Substitutions in an antibody Fv designed against a Bacillaceae acylphosphatase

The target is an acylphosphatase from Bacillaceae: MKTIHLIVHGHVQGVGFRYFAQTAALSEKVSGWVKNKEDGTVEAVAQGTENQLQSFVHTLRSGNRYARVEEIKVREADQNQAYADFKIIR

The starting Fv, numbered sequentially along each chain, is: VH: QVQLVQSGAEVKKPGASVKVSCKASGYTFTKAYMNWVRQAPGQGLEWMGDIFPLSGKTQYDKKFQGRVTMTRDTSISTAYMELSRLRSDDTAVYYCARQPFSIYSTGFMDVWGQGTTVTVSS VL: DIQMTQSPSFLSASVGDRVTITCRASQGINKKLAWYQQKPEKAPKRLIYAASNLQSGVPSRFSGSGSGTEFTLTISSLQPEDFATYYCQQIFIYPYTFGQGTKLEIK

This is the structural model for those sequences.
Amino acid sequence: MKTIHLIVHGHVQGVGFRYFAQTAALSEKVSGWVKNKEDGTVEAVAQGTENQLQSFVHTLRSGNRYARVEEIKVREADQNQAYADFKIIR
Amino acid sequence: QVQLVQSGAEVKKPGASVKVSCKASGYTFTKAYMNWVRQAPGQGLEWMGDIFPLSGKTQYDKKFQGRVTMTRDTSISTAYMELSRLRSDDTAVYYCARQPFSIYSTGFMDVWGQGTTVTVSS
Amino acid sequence: DIQMTQSPSFLSASVGDRVTITCRASQGINKKLAWYQQKPEKAPKRLIYAASNLQSGVPSRFSGSGSGTEFTLTISSLQPEDFATYYCQQIFIYPYTFGQGTKLEIK
């Protein structure tokens, strides 16, 4: 079980990207959260096995029909909280 | 010793399909993308699409959407590219190429198969 | 889609020359660019990744630079084995497009 922190750059706000991320997380059995940041990026925390997280990050990089993902900055997160679901945060 | 070994040359008639295989060795097959790139005689390189072997998820260039299918068999570390409704302008060398990937970064294509010549002629 | 335009498309040079090939992206791609060398009837070989990182085993006479929309591949002193076709490729956004190629021939 691993936790990662993601910052998604690109044309990623106002295009259904947070719902796309939640759907991808459900499909890959990844938990955590996603939110829009004021600087136009999308921030997420994702928790799962290394394989689940690989598939999740791959899916996000592919984007949806309206989002164009330019870069995802990923780091390992220090945390001691388990997430039960994957929530969109406002 | 990463190696990608492709299936042999194919001669096809217009309207047929071709399926090219790419067997990987020397690395964990499910931890990198597999790309397919073609090159018509005397022409440049053309990206066709990729597959992520762990999930089986694909991305195709829209010019091949509807005619190309990329698959894999993780039990034998082999990727496949099938192109249907062949035309004479599909005559090309088809390459597979590995693209390293981690959750922290996407790499660049680093290892290429030897290429598979597909000739489409009436 | 991002168009990758190489210049020149064809270059004639002598052994020992300094050669520069440019690659221009139709929009910013940060440093998500690689350079490949292809000799006749051979698969491409990666020379440079992430715009400026030299692939292990590639001679130091090769170098890459650039960010955003304009990138260069430089060969500081051309050798006989460097006569080949060179391609740039972006991996910033799908589809992962190549430049049209630069054929480098002996003068």
């Amino acid at each position: 079980m691993k936790t990662i922190h993601l910052i998604v750059h690109g044309h990623v706000q106002g295009v259904g990207f947070r719902y796309f991320a939640q759907t991808a997380a459900l499909s890959e059995k990844v938990s955590g959260w996603v939110k829009n940041k004021e600087d136009g990026t999308v921030e997420a925390v994702a928790q799962g096995t290394e394989n689940q997280l690989q598939s999740f990050v791959h899916t996000l990089r592919s984007g949806n029909r309206y989002a164009r993902v330019e870069e995802i900055k990923v780091r390992e997160a220090d945390q001691n909280q388990a997430y039960a679901d994957f929530k969109i945060i406002r | 010793q990463v190696q990608l070994v492709q299936s042999g040359a194919e001669v096809k008639k217009p309207g047929a399909s071709v399926k090219v295989s790419c067997k990987a060795s020397g690395y964990t097959f499910t931890k990198a993308y597999m790309n397919w790139v073609r090159q018509a005689p005397g022409q440049g390189l053309e990206w066709m699409g990729d597959i992520f072997p762990l999930s089986g998820k694909t991305q195709y260039d829209k010019k091949f959407q509807g005619r190309v299918t990329m698959t894999r068999d993780t039990s034998i570390s082999t990727a496949y590219m099938e192109l249907s409704r062949l035309r004479s302008d599909d005559t090309a060398v088809y390459y597979c190429a590995r693209q390293p990937f981690s959750i922290y970064s996407t790499g660049f294509m680093d290892v290429w198969g030897q290429g598979t010549t597909v000739t489409v002629s009436s | 889609d991002i168009q990758m335009t190489q210049s020149p498309s064809f270059l004639s040079a002598s052994v020992g020359d300094r050669v520069t090939i440019t690659c221009r992206a139709s929009q910013g791609i940060n440093k998500k660019l690689a350079w490949y060398q292809q000799k006749p009837e051979k698969a491409p070989k990666r020379l440079i990744y992430a715009a400026s990182n030299l692939q292990s085993g590639v001679p130091s006479r090769f170098s890459g630079s650039g960010s955003g929309t304009e990138f260069t591949l430089t060969i500081s002193s051309l050798q006989p084995e460097d006569f080949a076709t060179y391609y740039c490729q972006q991996i910033f956004i799908y589809p992962y497009t190549f430049g049209q190629g630069t054929k480098l021939e002996i003068k």

All structures and binding outcomes here are computed by a model, and none is measured in an assay.

The first step makes heavy-chain T106S and G107T. The model cannot place the starting Fv reliably on the target, so the original residues have no assignable contacts. The variant scores about level with the parent sequence, the best design so far. Its placement is also uncertain, and neither substitution is kept.

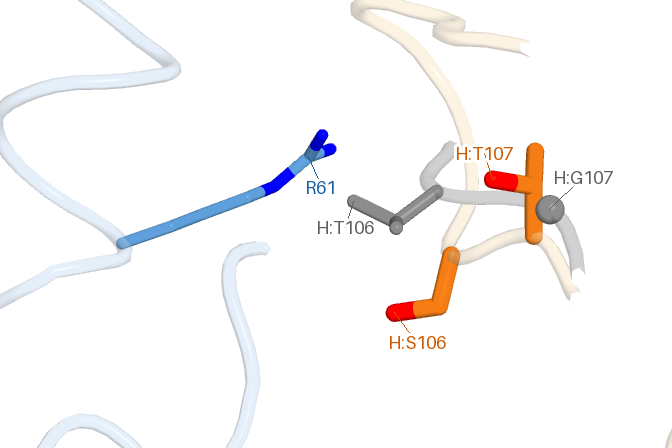
Heavy-chain T106S and G107T with target R61, showing old side chains in gray, new ones in orange and target residues in blue. Only one of the repeated predictions is pictured each time, with dashes for its possible hydrogen bonds; the text follows the consensus of the predictions, so the two can differ.

The second step combines heavy-chain Y33H, K57Y and Y104H, one in each CDR loop. The result scores below the parent sequence and is dropped. Histidine offers less hydrophobic surface than tyrosine, but there is no defined interface to link this to the decline.

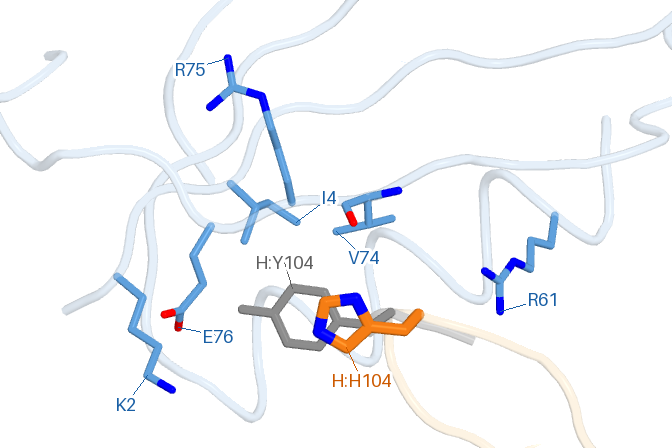
Heavy-chain Y104H with target I4, R61, V74 and R75.

Heavy-chain S102N and Y104R next put an amide and a positive charge into CDR-H3. The pair is predicted to diminish binding and is discarded. The Fv remains unplaced, leaving the cause open.

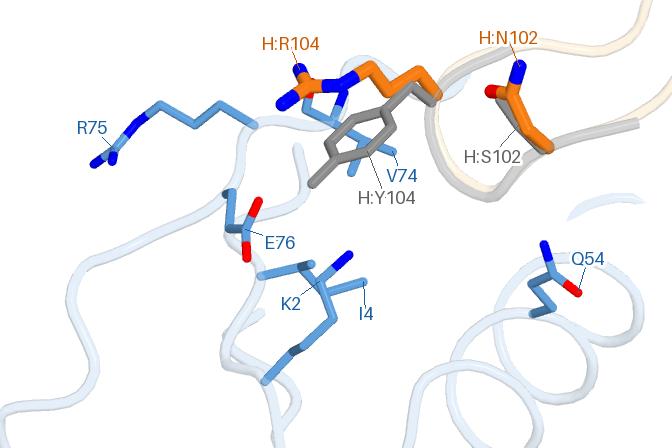
Heavy-chain Y104R and S102N with target I4, Q54, V74 and R75.

In the fourth step, heavy-chain T106V exchanges a hydroxyl for a methyl, and light-chain I91V shortens a CDR-L3 side chain. The score is essentially unchanged. No clear binding mode emerges, and the parent sequence stands.

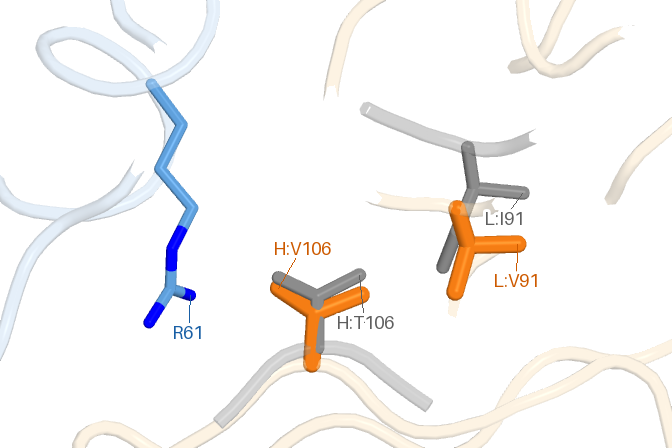
Heavy-chain T106V and light-chain I91V with target R61.

The fifth step pairs heavy-chain S105G with light-chain N30F in CDR-L1. This variant is inferior by the score and is not kept. Glycine can loosen a loop and phenylalanine adds hydrophobic bulk, but no dependable contacts implicate either.

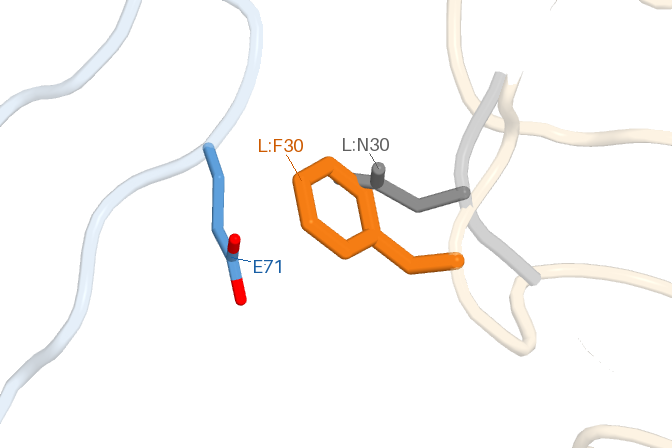
Light-chain N30F with target E71.

Heavy-chain S105I follows, with light-chain N30I and F92N, making two polar positions hydrophobic and an aromatic one polar. The combination scores below the parent sequence and is set aside. The complex is again too uncertain to supply a reason.

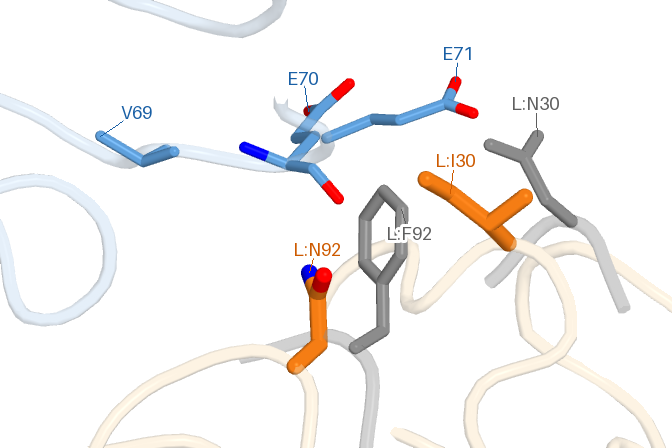
Light-chain F92N and N30I with target V69, E70 and E71.

The seventh step replaces hydrophobic side chains with amides through heavy-chain L54N in CDR-H2 and F101Q in CDR-H3. Predicted binding stays about the same, and the parent sequence is retained. With the Fv still unplaced, this says little about what these positions need in a formed interface.

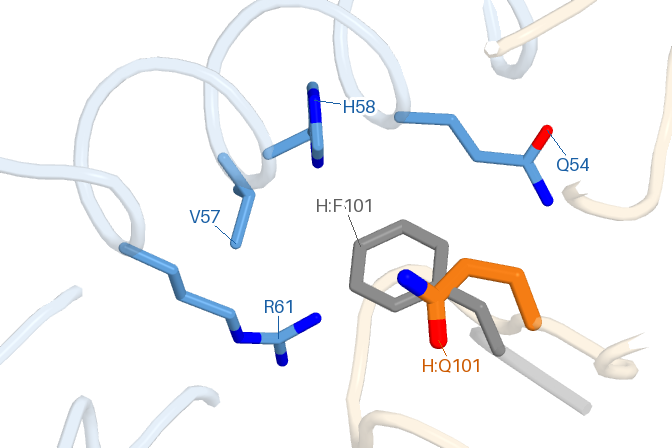
Heavy-chain F101Q with target Q54, V57, H58 and R61.

In the eighth step, heavy-chain K57E reverses a charge, heavy-chain Y104K adds one, and light-chain N30H introduces an imidazole. The set is predicted to diminish binding and is dropped. It yields no reliable contacts to interpret.

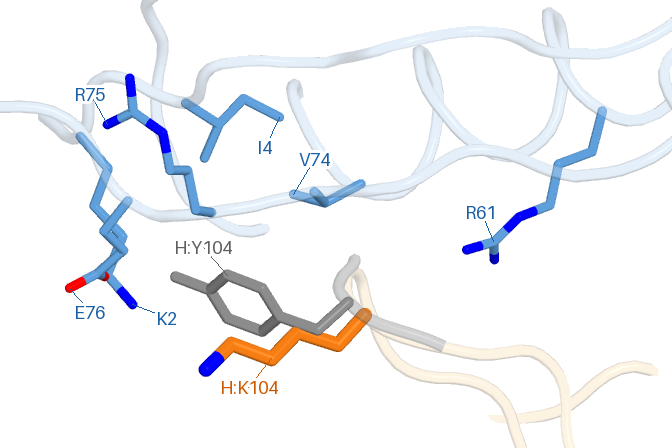
Heavy-chain Y104K with target I4, V74, R75 and E76.

The ninth step makes heavy-chain F52H in CDR-H2 and Y104D, along with light-chain N30H. The variant is inferior by the score and still lacks a settled orientation, so the starting Fv remains the parent sequence. Every variant so far with a more polar or charged residue in place of heavy-chain Y104 has lost ground. This may reflect a preference for a large aromatic ring, although the position never changes alone.

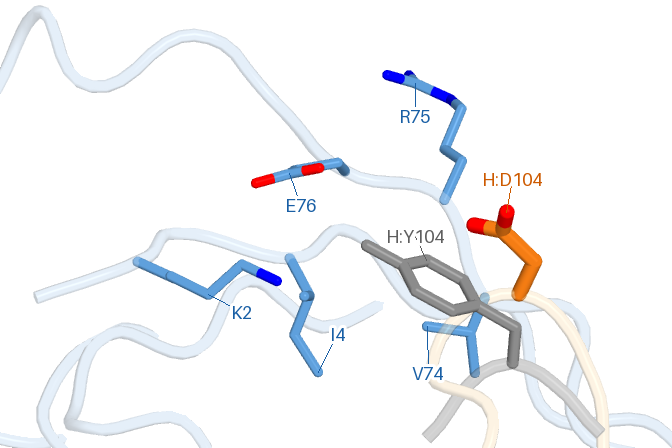
Heavy-chain Y104D with target K2, I4, V74 and R75.

The tenth step makes heavy-chain S105T and F108P, at CDR-H3 positions whose contacts are as yet undefined. The variant scores above the parent sequence and replaces it. The Fv now takes a definite position, in which heavy-chain T105 only grazes H58 on a target helix and heavy-chain P108 makes no lasting contact. The benefit is therefore probably indirect: proline and a branched threonine may restrict the loop's shape, though their effects cannot be separated.

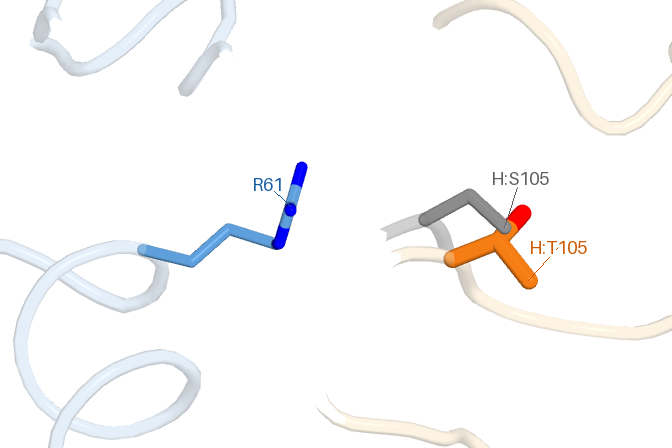
Heavy-chain S105T with target R61.

The eleventh step adds heavy-chain Y33S and S55N and light-chain I91Y. Beforehand, heavy-chain Y33 packs against and hydrogen-bonds to target H58, heavy-chain S55 brushes target S62, and light-chain I91 has no consistent contact. The modelled interface improves greatly, and all three substitutions are carried forward.

The Fv shifts on the target. Heavy-chain S33 only skims target H58, heavy-chain N55 rests against target S55, and light-chain Y91 still has no steady partner there. Heavy-chain L54 now meets target N51, heavy-chain K57 moves from target S62 to T59, and the heavy-chain S102 backbone hydrogen-bonds to target R61. Heavy-chain K31 loses its hydrogen bonds to target S55 and the target N51 backbone. Removing the bulky tyrosine may let the loops settle differently along the helix, but no substitution is tested separately.

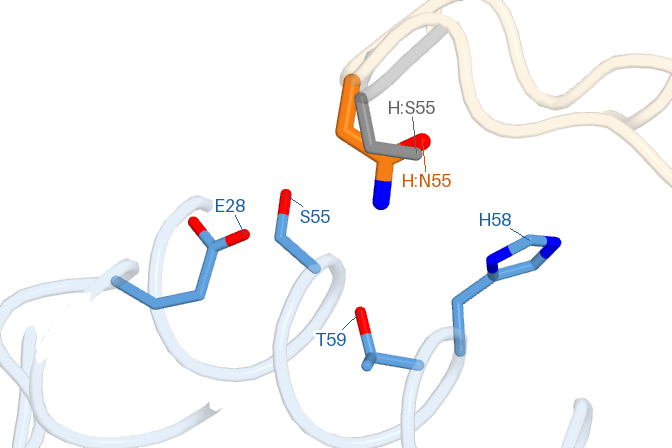
Heavy-chain S55N with target E28, S55, H58 and T59, the old binder laid onto the new pose.

The twelfth step makes heavy-chain F52R and light-chain F92V, whose original rings lie against target H58 and E70, respectively. The variant scores far below the parent sequence and is discarded. Heavy-chain R52 still contacts target H58, forms a salt bridge with target E28, and hydrogen-bonds to target T59 and the target S55 backbone. Heavy-chain N55 and K57 also gain hydrogen bonds. However, light-chain V92 makes only glancing contact with target R61, S62 and V69, heavy-chain K57 leaves target T59, and heavy-chain I103 loses its packing against target V57 and V74. The added polar contacts apparently fail to compensate for the lost packing.

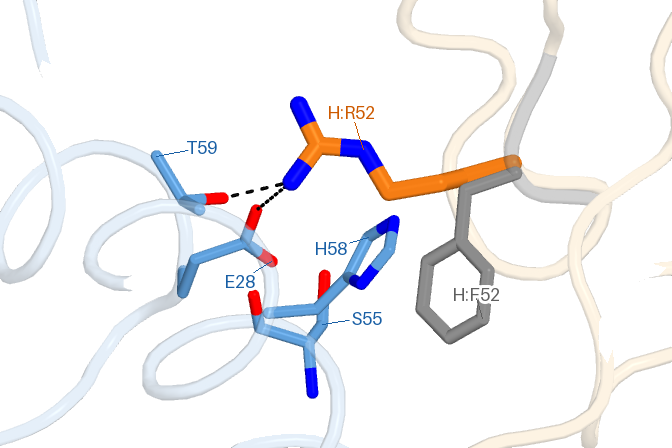
Heavy-chain F52R with target E28, S55, H58 and T59, the old binder laid onto the new pose.

The thirteenth step makes heavy-chain I103M, Y104W and T105Q. In the parent sequence, the isoleucine packs against target I4, Q54, V57 and V74, spanning helix and strands, while its backbone hydrogen-bonds to target R61. The tyrosine lies on target V74 and R75, and the threonine lightly touches target R61. Predicted binding hardly changes, and the parent sequence stays.

The methionine trades target V74 for L53, and its backbone hydrogen bond moves to target Q54. The tryptophan additionally reaches target I4 and E76, the glutamine has no stable contact, and heavy-chain S102 loses its backbone bond to target R61. Broader coverage of the strands may be offset by the lost bonds to that arginine.

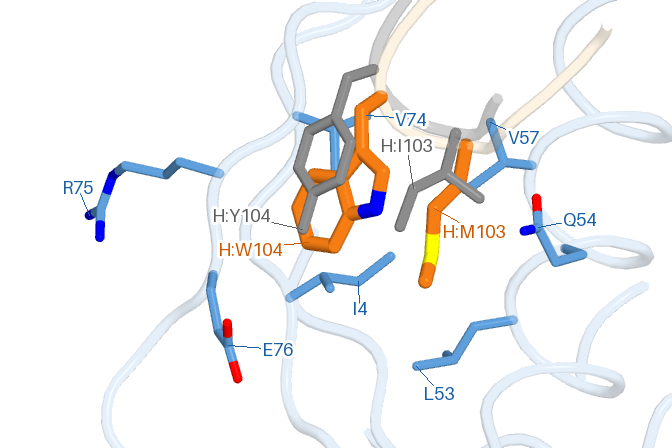
Heavy-chain I103M and Y104W with target I4, L53, Q54, V57, V74, R75 and E76.

The fourteenth step combines heavy-chain P53T and T106D with light-chain F92L. The original proline has no persistent target contact, the threonine just reaches target R61, and the phenylalanine rests on target E70. The variant is superior by the score and becomes the parent sequence.

Heavy-chain T53 remains without a steady contact, heavy-chain D106 packs against target R61, and light-chain L92 keeps the contact with target E70. New hydrogen bonds join heavy-chain N55 to target S55, the heavy-chain T105 backbone to target R61, and light-chain Q27 to target R68. Packing is lost between heavy-chain K57 and target T59, and between light-chain I93 and target E70. Aspartate plausibly suits the arginine's positive charge, although no salt bridge is modelled and the gain belongs to the whole set.

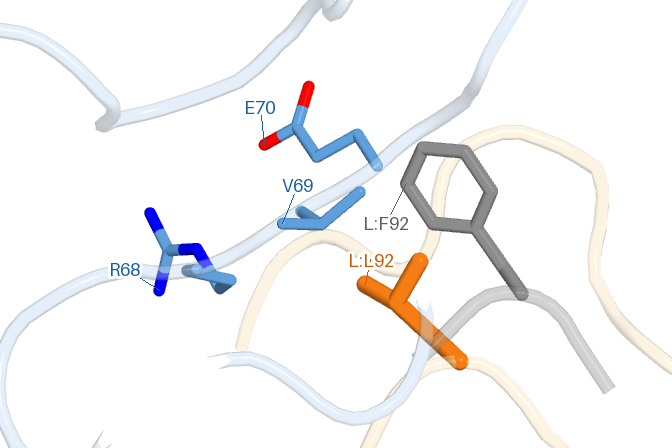
Light-chain F92L with target R68, V69 and E70.

The fifteenth step makes heavy-chain F52I, K57H and Y104W. Before substitution, the phenylalanine sits against target H58, the lysine grazes target T59, and the tyrosine covers target V74 and R75. The modelled interface deteriorates sharply, and the set is dropped. The Fv can no longer be placed reliably, so contacts cannot explain the loss. Because heavy-chain Y104W appeared earlier in a neutral combination, the CDR-H2 substitutions are the likelier cause.

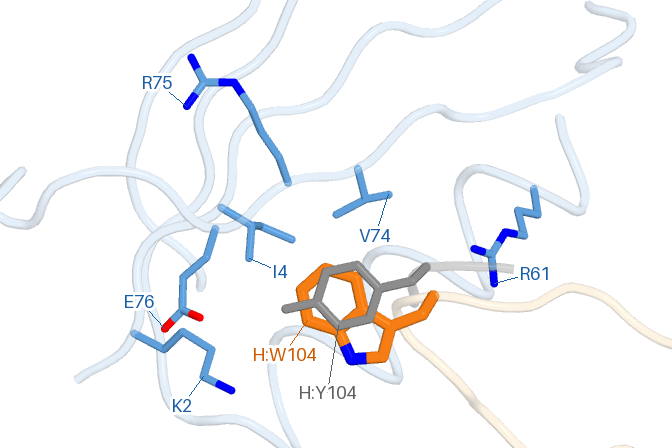
Heavy-chain Y104W with target I4, R61, V74 and R75.

The best design is that of the fourteenth step, carrying heavy-chain Y33S, P53T, S55N, S105T, T106D and F108P and light-chain I91Y and F92L. It scores far above the start, and its interface is predicted with confidence.

Its sequence is: VH: QVQLVQSGAEVKKPGASVKVSCKASGYTFTKASMNWVRQAPGQGLEWMGDIFTLNGKTQYDKKFQGRVTMTRDTSISTAYMELSRLRSDDTAVYYCARQPFSIYTDGPMDVWGQGTTVTVSS VL: DIQMTQSPSFLSASVGDRVTITCRASQGINKKLAWYQQKPEKAPKRLIYAASNLQSGVPSRFSGSGSGTEFTLTISSLQPEDFATYYCQQYLIYPYTFGQGTKLEIK

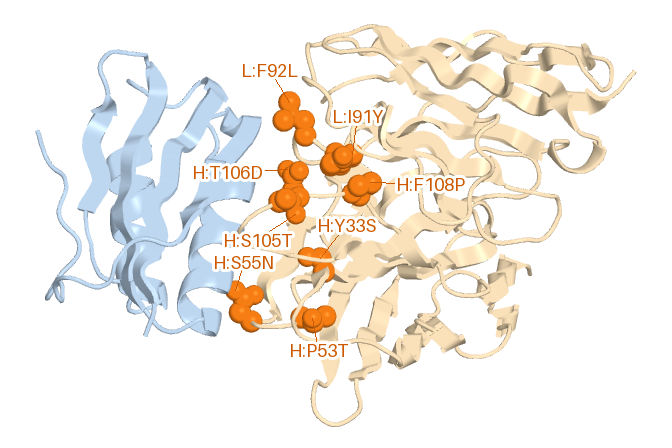
The final complex, with the target pale blue, the binder pale orange and side chains that differ from the start as orange spheres.

Against this target, the predictions favor a hydrophobic CDR-H3 spanning helix and strands. Aromatic heavy-chain F101 lies on target Q54, V57 and H58, aliphatic heavy-chain I103 on target I4, Q54, V57 and V74, and aromatic heavy-chain Y104 on target V74 and R75. Target R61 is held by the backbone of heavy-chain S102, I103 and T105, with acidic D106 alongside. Serine at heavy-chain 33 and proline at 108 accompany gains, perhaps by permitting this fit.

Along the helix, the favored design sets the heavy-chain F52 ring on target H58, heavy-chain L54 on target N51 and the heavy-chain N55 amide at target S55, while heavy-chain K31 forms a salt bridge with target E50. Light-chain L92, I93 and Y94 supply sizeable packing surfaces for target E70, R68 and S62, respectively, and light-chain Q27 hydrogen-bonds to target R68.

The predictions disfavor replacing heavy-chain F52 or K57 or light-chain N30, placing histidine or a charged residue at heavy-chain 104, and shrinking light-chain 92 to valine or asparagine, although all of this evidence comes from combined substitutions. They also favor preserving hydrophobic packing over adding polar contacts at its expense.